Reading a Basic, Proline-Rich Binding Site Through Single and Paired Edits

The site considered here poses two chemical problems at once. One part is crowded with positive charge, from R25, R42, K44, K46, R134 and R155, yet beside those residues lie nonpolar and aromatic surfaces such as V58, Y142, W156 and F158. The other part is a greasy patch built largely from P14, V17, P18, P23 and F50. A binder must answer charge in one place and offer nonpolar surface in another, sometimes only a residue apart. The target is a cupin domain-containing protein from bacteria, and the binder is a minibinder of 84 residues.

Target sequence: MPEKEKPESRTNRPIAVPATSVPPRKKKTAYPPPFASRVEGREKRKLGDFFGLKNFGVNLTRLAPGASSALRHAHSVQDEWIYVLEGNPTLVTDEGETLLSPGMCAGFRGGDGNAHHLVNKTEQTVAYIEVGDRSPGDEASYPDDDLVARLVDGRWEFFHKDGRPYGEG
Starting binder sequence: GNDIDDEDLTEEERIELYREAYEGEADILLEEALALARTDAQREEAEYLHDITYLAARNSEGGDFAFFEEYRDELQDFIAELRQ

Backbone model:
């Protein structure tokens, strides 16, 4: 009986792995200077990309004490969702701060304008799952920073609020 | 969101992610086996099965993980035996 030939991509892809065995992303951030340091202490395991998922991203993210998930931001199109696994991150939104605990979740619909991020103000590691879709035409606004991001042909490009690009100014 | 830091992975970069994930899985299985082991002989067997499993992942070429999968099965069978 001949051996079954497999599609190359399906033959090479693990069926399931422990999430913590997926290595953290080597590139620490796409944020341009001076914003790159604002996410020091954040570690992302890109679980969705590991399995080749194309329509949304899924990350297992850890925040060391003092670290932030991102600059505080809102998406014009893409939805975001988080689920806390470990520790007590502070969710910062336009409406204030909410202390979260393991098992809590939060969601942010694209276009609702509620800028948000997580900050680890504790002495313990925070871990959470984050999910976001990859709908085209998205922009991210950053109320606290001179920054706008636009999703162009699958890549994020960064600008000053007056429209000048970073790094080419 | 979580896609703001986009990276396009080449096929070789994706295969390297698979190697690293499988190396990490071998380490997790070793931790489990050592937590169950009751004798030095069992700890030595756990470390041996881990080492061949780990190296099969590291040394895979062209995205062929058949040896890793075989050795992982042996390590998992050993762990199941320890639980009995």
């Amino acid at each position: 009986m001949p051996e079954k030939e497999k599609p190359e991509s399906r033959t090479n892809r693990p069926i399931a792995v422990p999430a913590t065995s997926v290595p953290p992303r080597k590139k620490k951030t796409a944020y341009p200077p001076p914003f790159a340091s604002r996410v020091e202490g954040r570690e992302k395991r890109k679980l969705g990309d590991f399995f080749g998922l194309k329509n949304f991203g899924v990350n297992l993210t850890r925040l060391a004490p003092g670290a932030s998930s991102a600059l505080r931001h809102a998406h014009s199109v893409q939805d975001e969702w988080i689920y806390v696994l470990e520790g007590n991150p502070t969710l910062v939104t336009d409406e204030g701060e909410t202390l979260l605990s393991p098992g809590m979740c939060a969601g942010f619909r694209g276009g609702d304008g509620n800028a948000h991020h997580l900050v680890n103000k504790t002495e313990q590691t925070v871990a959470y799952i984050e999910v976001g879709d990859r709908s085209p035409g998205d922009e991210a606004s950053y109320p606290d920073d001179d920054l706008v991001a636009r999703l162009v042909d699958g890549r994020w490009e960064f600008f000053h609020k007056d429209g000048r690009p970073y790094g080419e100014g | 969101g979580n896609d703001i830091d986009d990276e396009d992975l080449t096929e070789e970069e994706r295969i390297e992610l698979y190697r690293e994930a499988y190396e990490g899985e071998a380490d997790i299985l070793l931790e489990e086996a050592l937590a169950l082991a009751r004798t030095d002989a069992q700890r030595e067997e756990a470390e041996y099965l881990h080492d061949i499993t780990y190296l099969a992942a590291r040394n895979s070429e062209g995205g062929d993980f058949a040896f890793f999968e075989e050795y992982r099965d042996e390590l998992q069978d050993f762990i199941a035996e320890l639980r009995q």

Every structure and every outcome described below was computed, not measured in a laboratory. In the starting model, the binder's N-terminal loop, which includes residues 1 to 9, lay along the charged part of the site, while its first helix rested on the proline-rich patch. Each variant was compared with the baseline, meaning the best design so far.

The first variant carried R14V/Y22M, both on the binder's first helix. It is expected to be a weaker binder, so the starting design remained the baseline. The R14 side chain had hydrogen-bonded to the backbone of the target's D49, and V14 made no steady contact. Y22 had packed on the target's P14 and V17, whereas M22 kept only P14. Methionine lacks the aromatic ring that may suit this patch, but the paired edits cannot be separated.

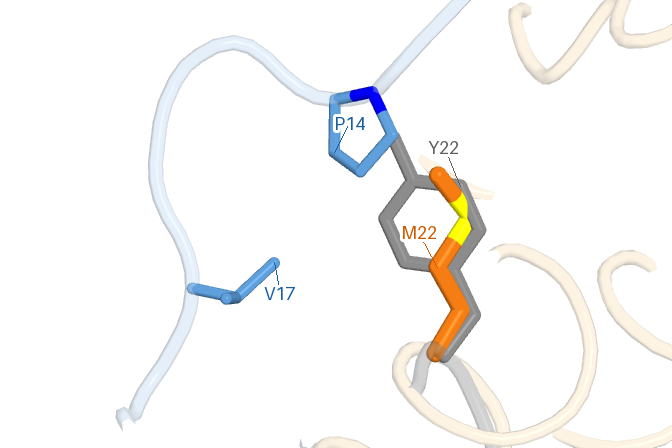
Close-up of Y22M, with the old side chain gray, the new one orange and the target's P14 and V17 blue. In every panel, a dashed line is a polar contact in that particular model; some don't hold up in repeat predictions, and the text doesn't count them.

The next variant, E25Y, changed a residue further along the same helix. It is expected to be a stronger binder and became the baseline. E25 had packed on the target's P18; Y25 covered both V17 and P18. An aromatic ring probably suits this nonpolar surface better than a charged carboxylate does. Elsewhere, the binder's N2 lost its packing on E130.

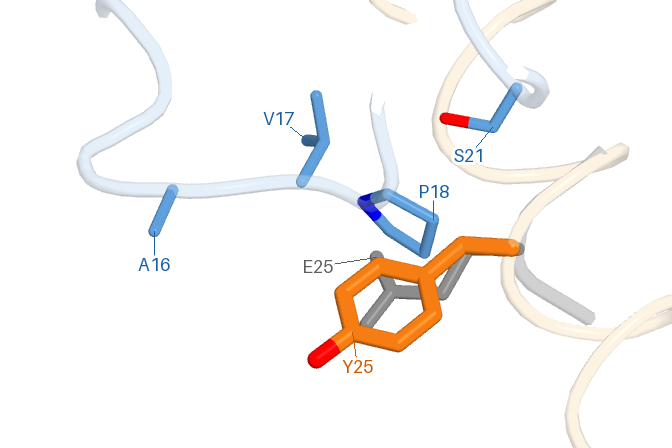
Close-up of E25Y near the target's A16, V17, P18 and S21.

In the D5Q variant, the edit fell in the N-terminal loop. It is predicted to be tolerated, with no gain, and the baseline stayed. D5 had formed salt bridges with the target's R25 and K46. Neutral glutamine cannot do so, and Q5 packed on R134 instead. The binder also shifted, and its D6 formed a salt bridge with R25, which may have made up for part of the loss.

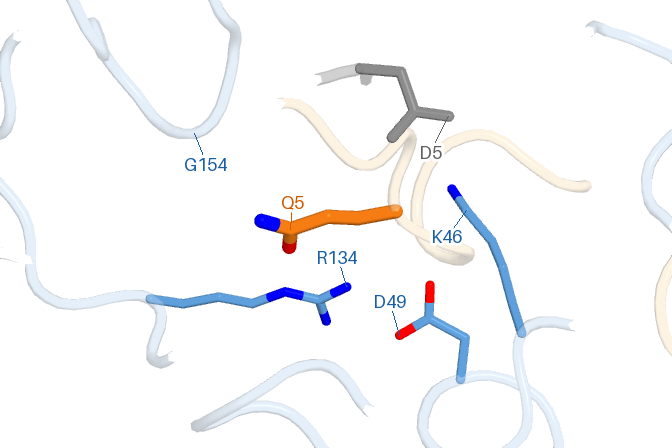
Close-up of D5Q, with the old binder laid onto the new pose, near the target's K46, D49, R134 and G154.

The same loop position was edited again in D5S/Y18F, alongside a residue on the first helix. The pair is predicted to be tolerated, and the baseline was unchanged. S5 gave up the salt bridges and made only slight contact with the target's K46, D49 and R134. F18 kept R13 and F50 but lost N12 and P14. As the pose shifted, the binder's Y22 gained F50 and its F65 gained N12 and R13, while I4 lost W156 and E20 lost P23. These gains and losses may roughly cancel.

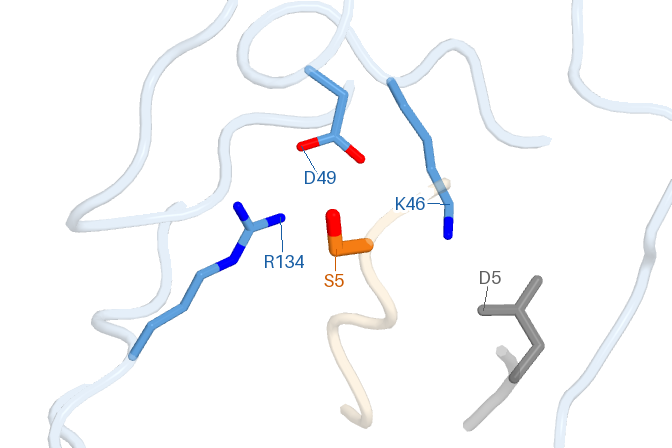
Close-up of D5S, with the old binder laid onto the new pose, near the target's K46, D49 and R134.

E69D shortened an acidic side chain on the binder's third helix. This variant is predicted to be tolerated and did not replace the baseline. Neither residue made steady contact with the target, and the charge was the same, so little change is unsurprising.

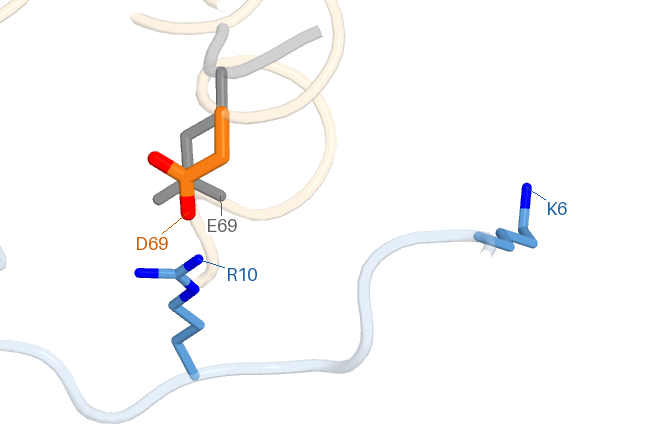
Close-up of E69D near the target's K6 and R10.

R14L/D64Y paired a first-helix edit with one in a distant loop. It too is predicted to be tolerated, leaving the baseline in place. L14 lost the side-chain hydrogen bond to the backbone of the target's D49 and merely brushed that residue. D64 had lightly touched K6 and N12; Y64 touched only N12. The R14 hydrogen bond may therefore contribute little, though the pairing leaves some doubt.

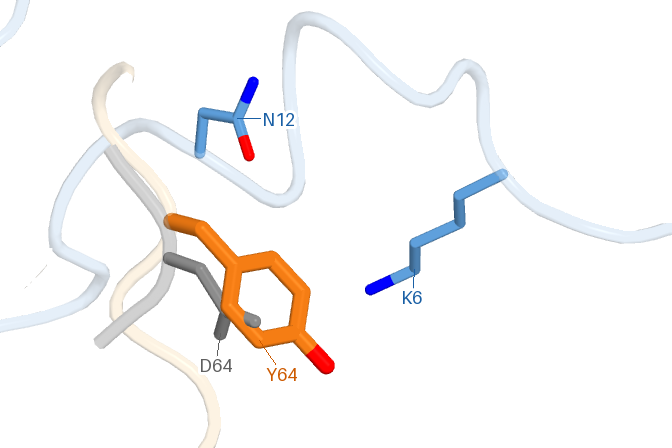
Close-up of D64Y near the target's K6 and N12.

With N2K/E20I, one edit lay in the N-terminal loop and the other on the first helix. This variant is expected to be a weaker binder, and the baseline stood. N2 had packed on the target's H73, while K2 made only glancing contact with W156. I20 kept E20's packing on P23. The visible loss is thus at position 2, where a long, charged side chain may fit poorly, but the contacts do not settle which edit was responsible.

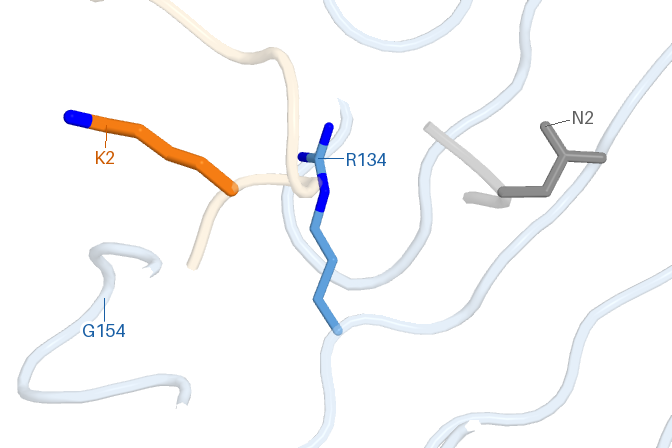
Close-up of N2K, with the old binder laid onto the new pose, near the target's R134 and G154.

The D6L variant replaced an acidic loop residue with a nonpolar one. It is expected to be a weaker binder and was not carried forward. D6 had only grazed the target's R155, and L6 packed on R134. The backbones of the binder's N2 and I4 even gained hydrogen bonds to E80 and W156. Losing a negative charge among arginines is a plausible cause, since the contacts alone would not suggest a decline.

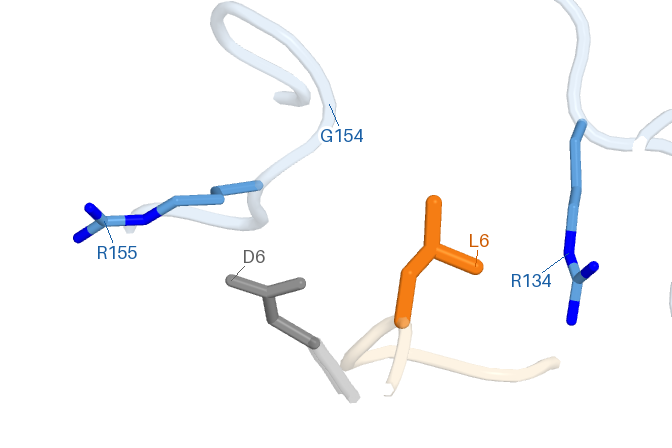
Close-up of D6L near the target's R134, G154 and R155.

Y25L returned to the helix position that E25Y had changed. The edit is predicted to be severely damaging, and the baseline kept its tyrosine. Y25 had packed on the target's V17 and P18, but with L25 the model could not place the binder reliably, so its contacts cannot be read. Leucine is nonpolar but has no aromatic ring, which suggests that greasiness alone is not enough here.

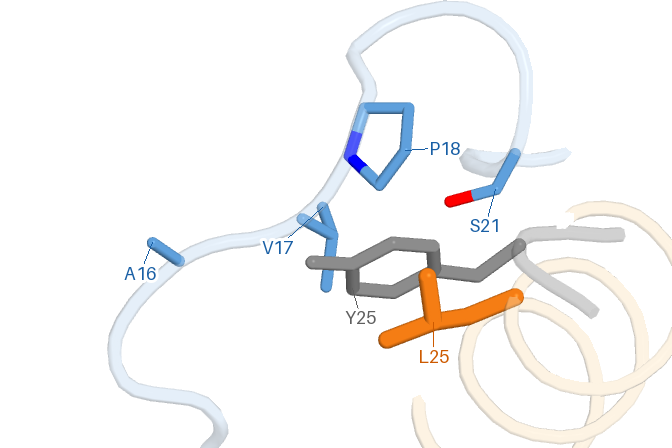
Close-up of Y25L near the target's A16, V17, P18 and S21.

N2P/I4D altered two nearby loop residues. Together they are predicted to be advantageous, and both entered the baseline. N2 had packed on the target's H73; P2 packed on H75, A149, W156 and F158. I4 had packed on W156, whereas D4 formed a salt bridge with K44, despite lying near the like-charged E130. A nonpolar ring among aromatics and an acid beside a lysine are both sensible matches, though their shares are unknown. The R14 hydrogen bond to D49 disappeared.

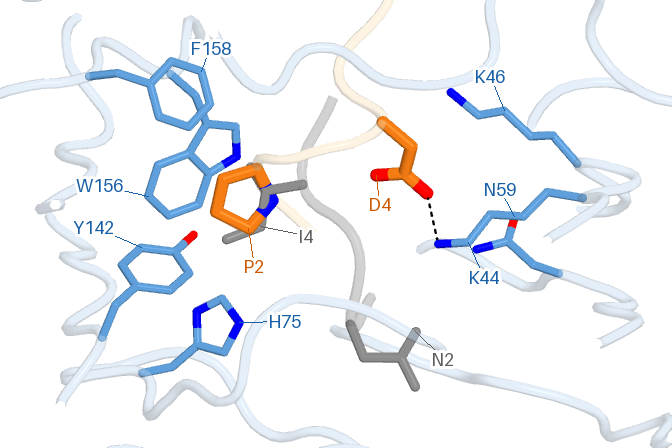
Close-up of N2P and I4D, with the old binder laid onto the new pose, near the target's K44, K46, N59, H75, Y142, W156 and F158.

The A21Y/G62H variant enlarged two small residues, one on the first helix and one in a loop. It is expected to be a much weaker binder, and the baseline was retained. A21 had packed on the target's F50, with its backbone hydrogen-bonded to S21, while G62 had only brushed N12. No reliable placement emerged for the variant. Tyrosine may be too bulky for position 21, but G62H could also have contributed.

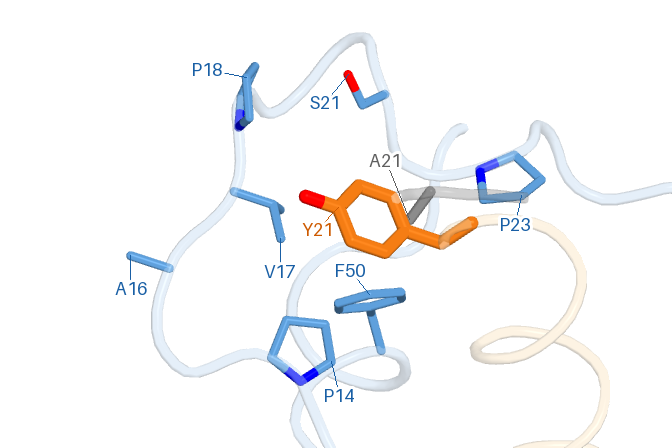
Close-up of A21Y near the target's P14, A16, V17, P18, S21, P23 and F50.

In D3F/A66L, a loop residue and a third-helix residue both became larger and nonpolar. The variant is expected to be a weaker binder, so neither edit was kept. D3 had formed a salt bridge with the target's R42 and packed on Y31; F3 packed on G57 instead. L66 only skimmed K6. The pose shifted, costing P2 its packing on A149 and F158 and D4 its salt bridge with K44. Phenylalanine cannot answer R42's charge, which may explain part of the decline.

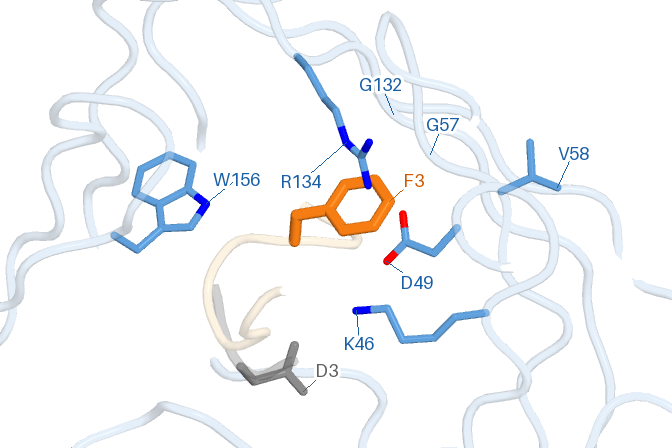
Close-up of D3F, with the old binder laid onto the new pose, near the target's K46, D49, G57, V58, G132, R134 and W156.

D5F/L9Y placed two aromatic residues in the N-terminal loop. The pair is expected to make a stronger binder and became part of the baseline. By now D5 was packing on the target's W156 and hydrogen-bonding to its backbone. F5 packed instead on G57, V58, N59, E130, V131 and G132, and Y9 packed on K46 and D49, where L9 had made no steady contact. The larger aromatic surfaces probably helped, in proportions that cannot be assigned.

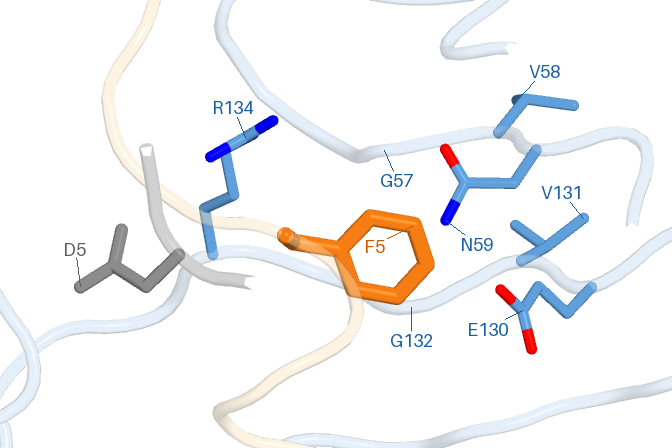
Close-up of D5F, with the old binder laid onto the new pose, near the target's G57, V58, N59, E130, V131, G132 and R134.

D8Y/G24E joined a loop edit to one on the first helix. This variant is predicted to be advantageous, and it became the new baseline. D8 had sat near the like-charged D49 of the target; Y8 packed on K54 and R134 and hydrogen-bonded to R134 and to the backbone of K54. E24 packed on S21, which G24 had barely met. Removing an acid from beside D49 may have helped, but E24's share is unknown.

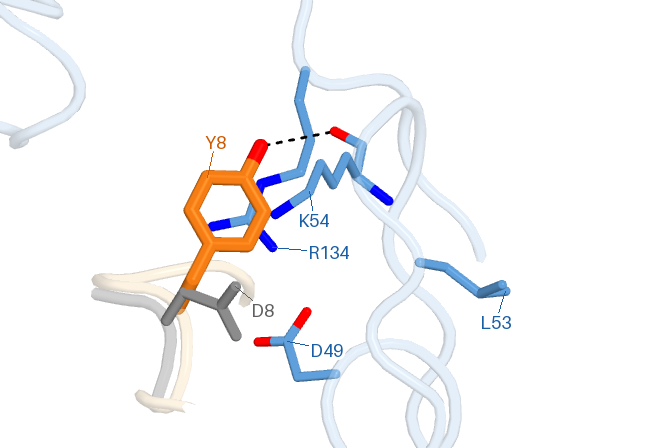
Close-up of D8Y near the target's D49, L53, K54 and R134.

P2G/I15S trimmed a loop residue and a first-helix residue. The variant is expected to be a much weaker binder, and the baseline held. P2 had packed on the target's H75, A140, Y142, A149, W156 and F158, whereas G2 only touched H75, Y142 and W156 lightly. I15 had barely met N12, and S15 made no steady contact. Glycine has no side chain to fill the space, a likely though not isolated cause.

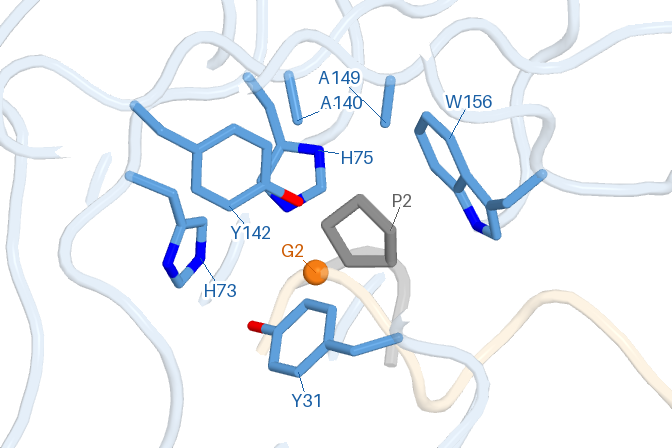
Close-up of P2G near the target's Y31, H73, H75, A140, Y142, A149 and W156.

The best design overall was therefore the D8Y/G24E variant, which also carried N2P, I4D, D5F, L9Y and E25Y. It is expected to be a much stronger binder than the starting design.

Final binder sequence: GPDDFDEYYTEEERIELYREAYEEYADILLEEALALARTDAQREEAEYLHDITYLAARNSEGGDFAFFEEYRDELQDFIAELRQ

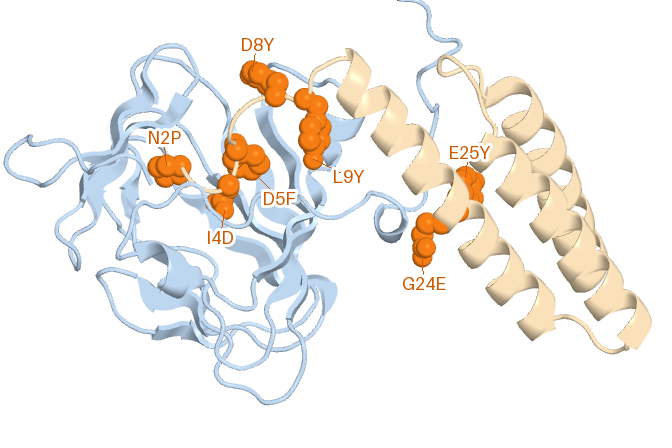
The whole final complex, with the target pale blue, the binder pale orange and the side chains that differ from the start shown as orange spheres.

For this target, the predictions favor a binder whose N-terminal loop alternates between charge and nonpolar surface. Position 2 wants a compact nonpolar residue, proline, among H75, Y142, W156 and F158; lysine and glycine both fared worse there, each in a pair. Positions 3 and 4 appear to suit aspartate, facing R25, R42 and K44. Position 6 has the clearest case for an acid, because D6L was tested alone. Aromatic residues at 5, 8 and 9 came with predicted gains, always in pairs, although position 5 also tolerated polar residues in an earlier pose.

On the first helix, position 25 wants tyrosine against V17 and P18, as two separate single edits indicate. Tyrosine at 22 and a small residue at 21 also look worth keeping, with less certainty. Positions 14 and 69 seem more permissive. The changes to avoid are swapping the loop's acids at 3 and 6 for nonpolar residues, emptying position 2, and giving up the aromatic ring at 25.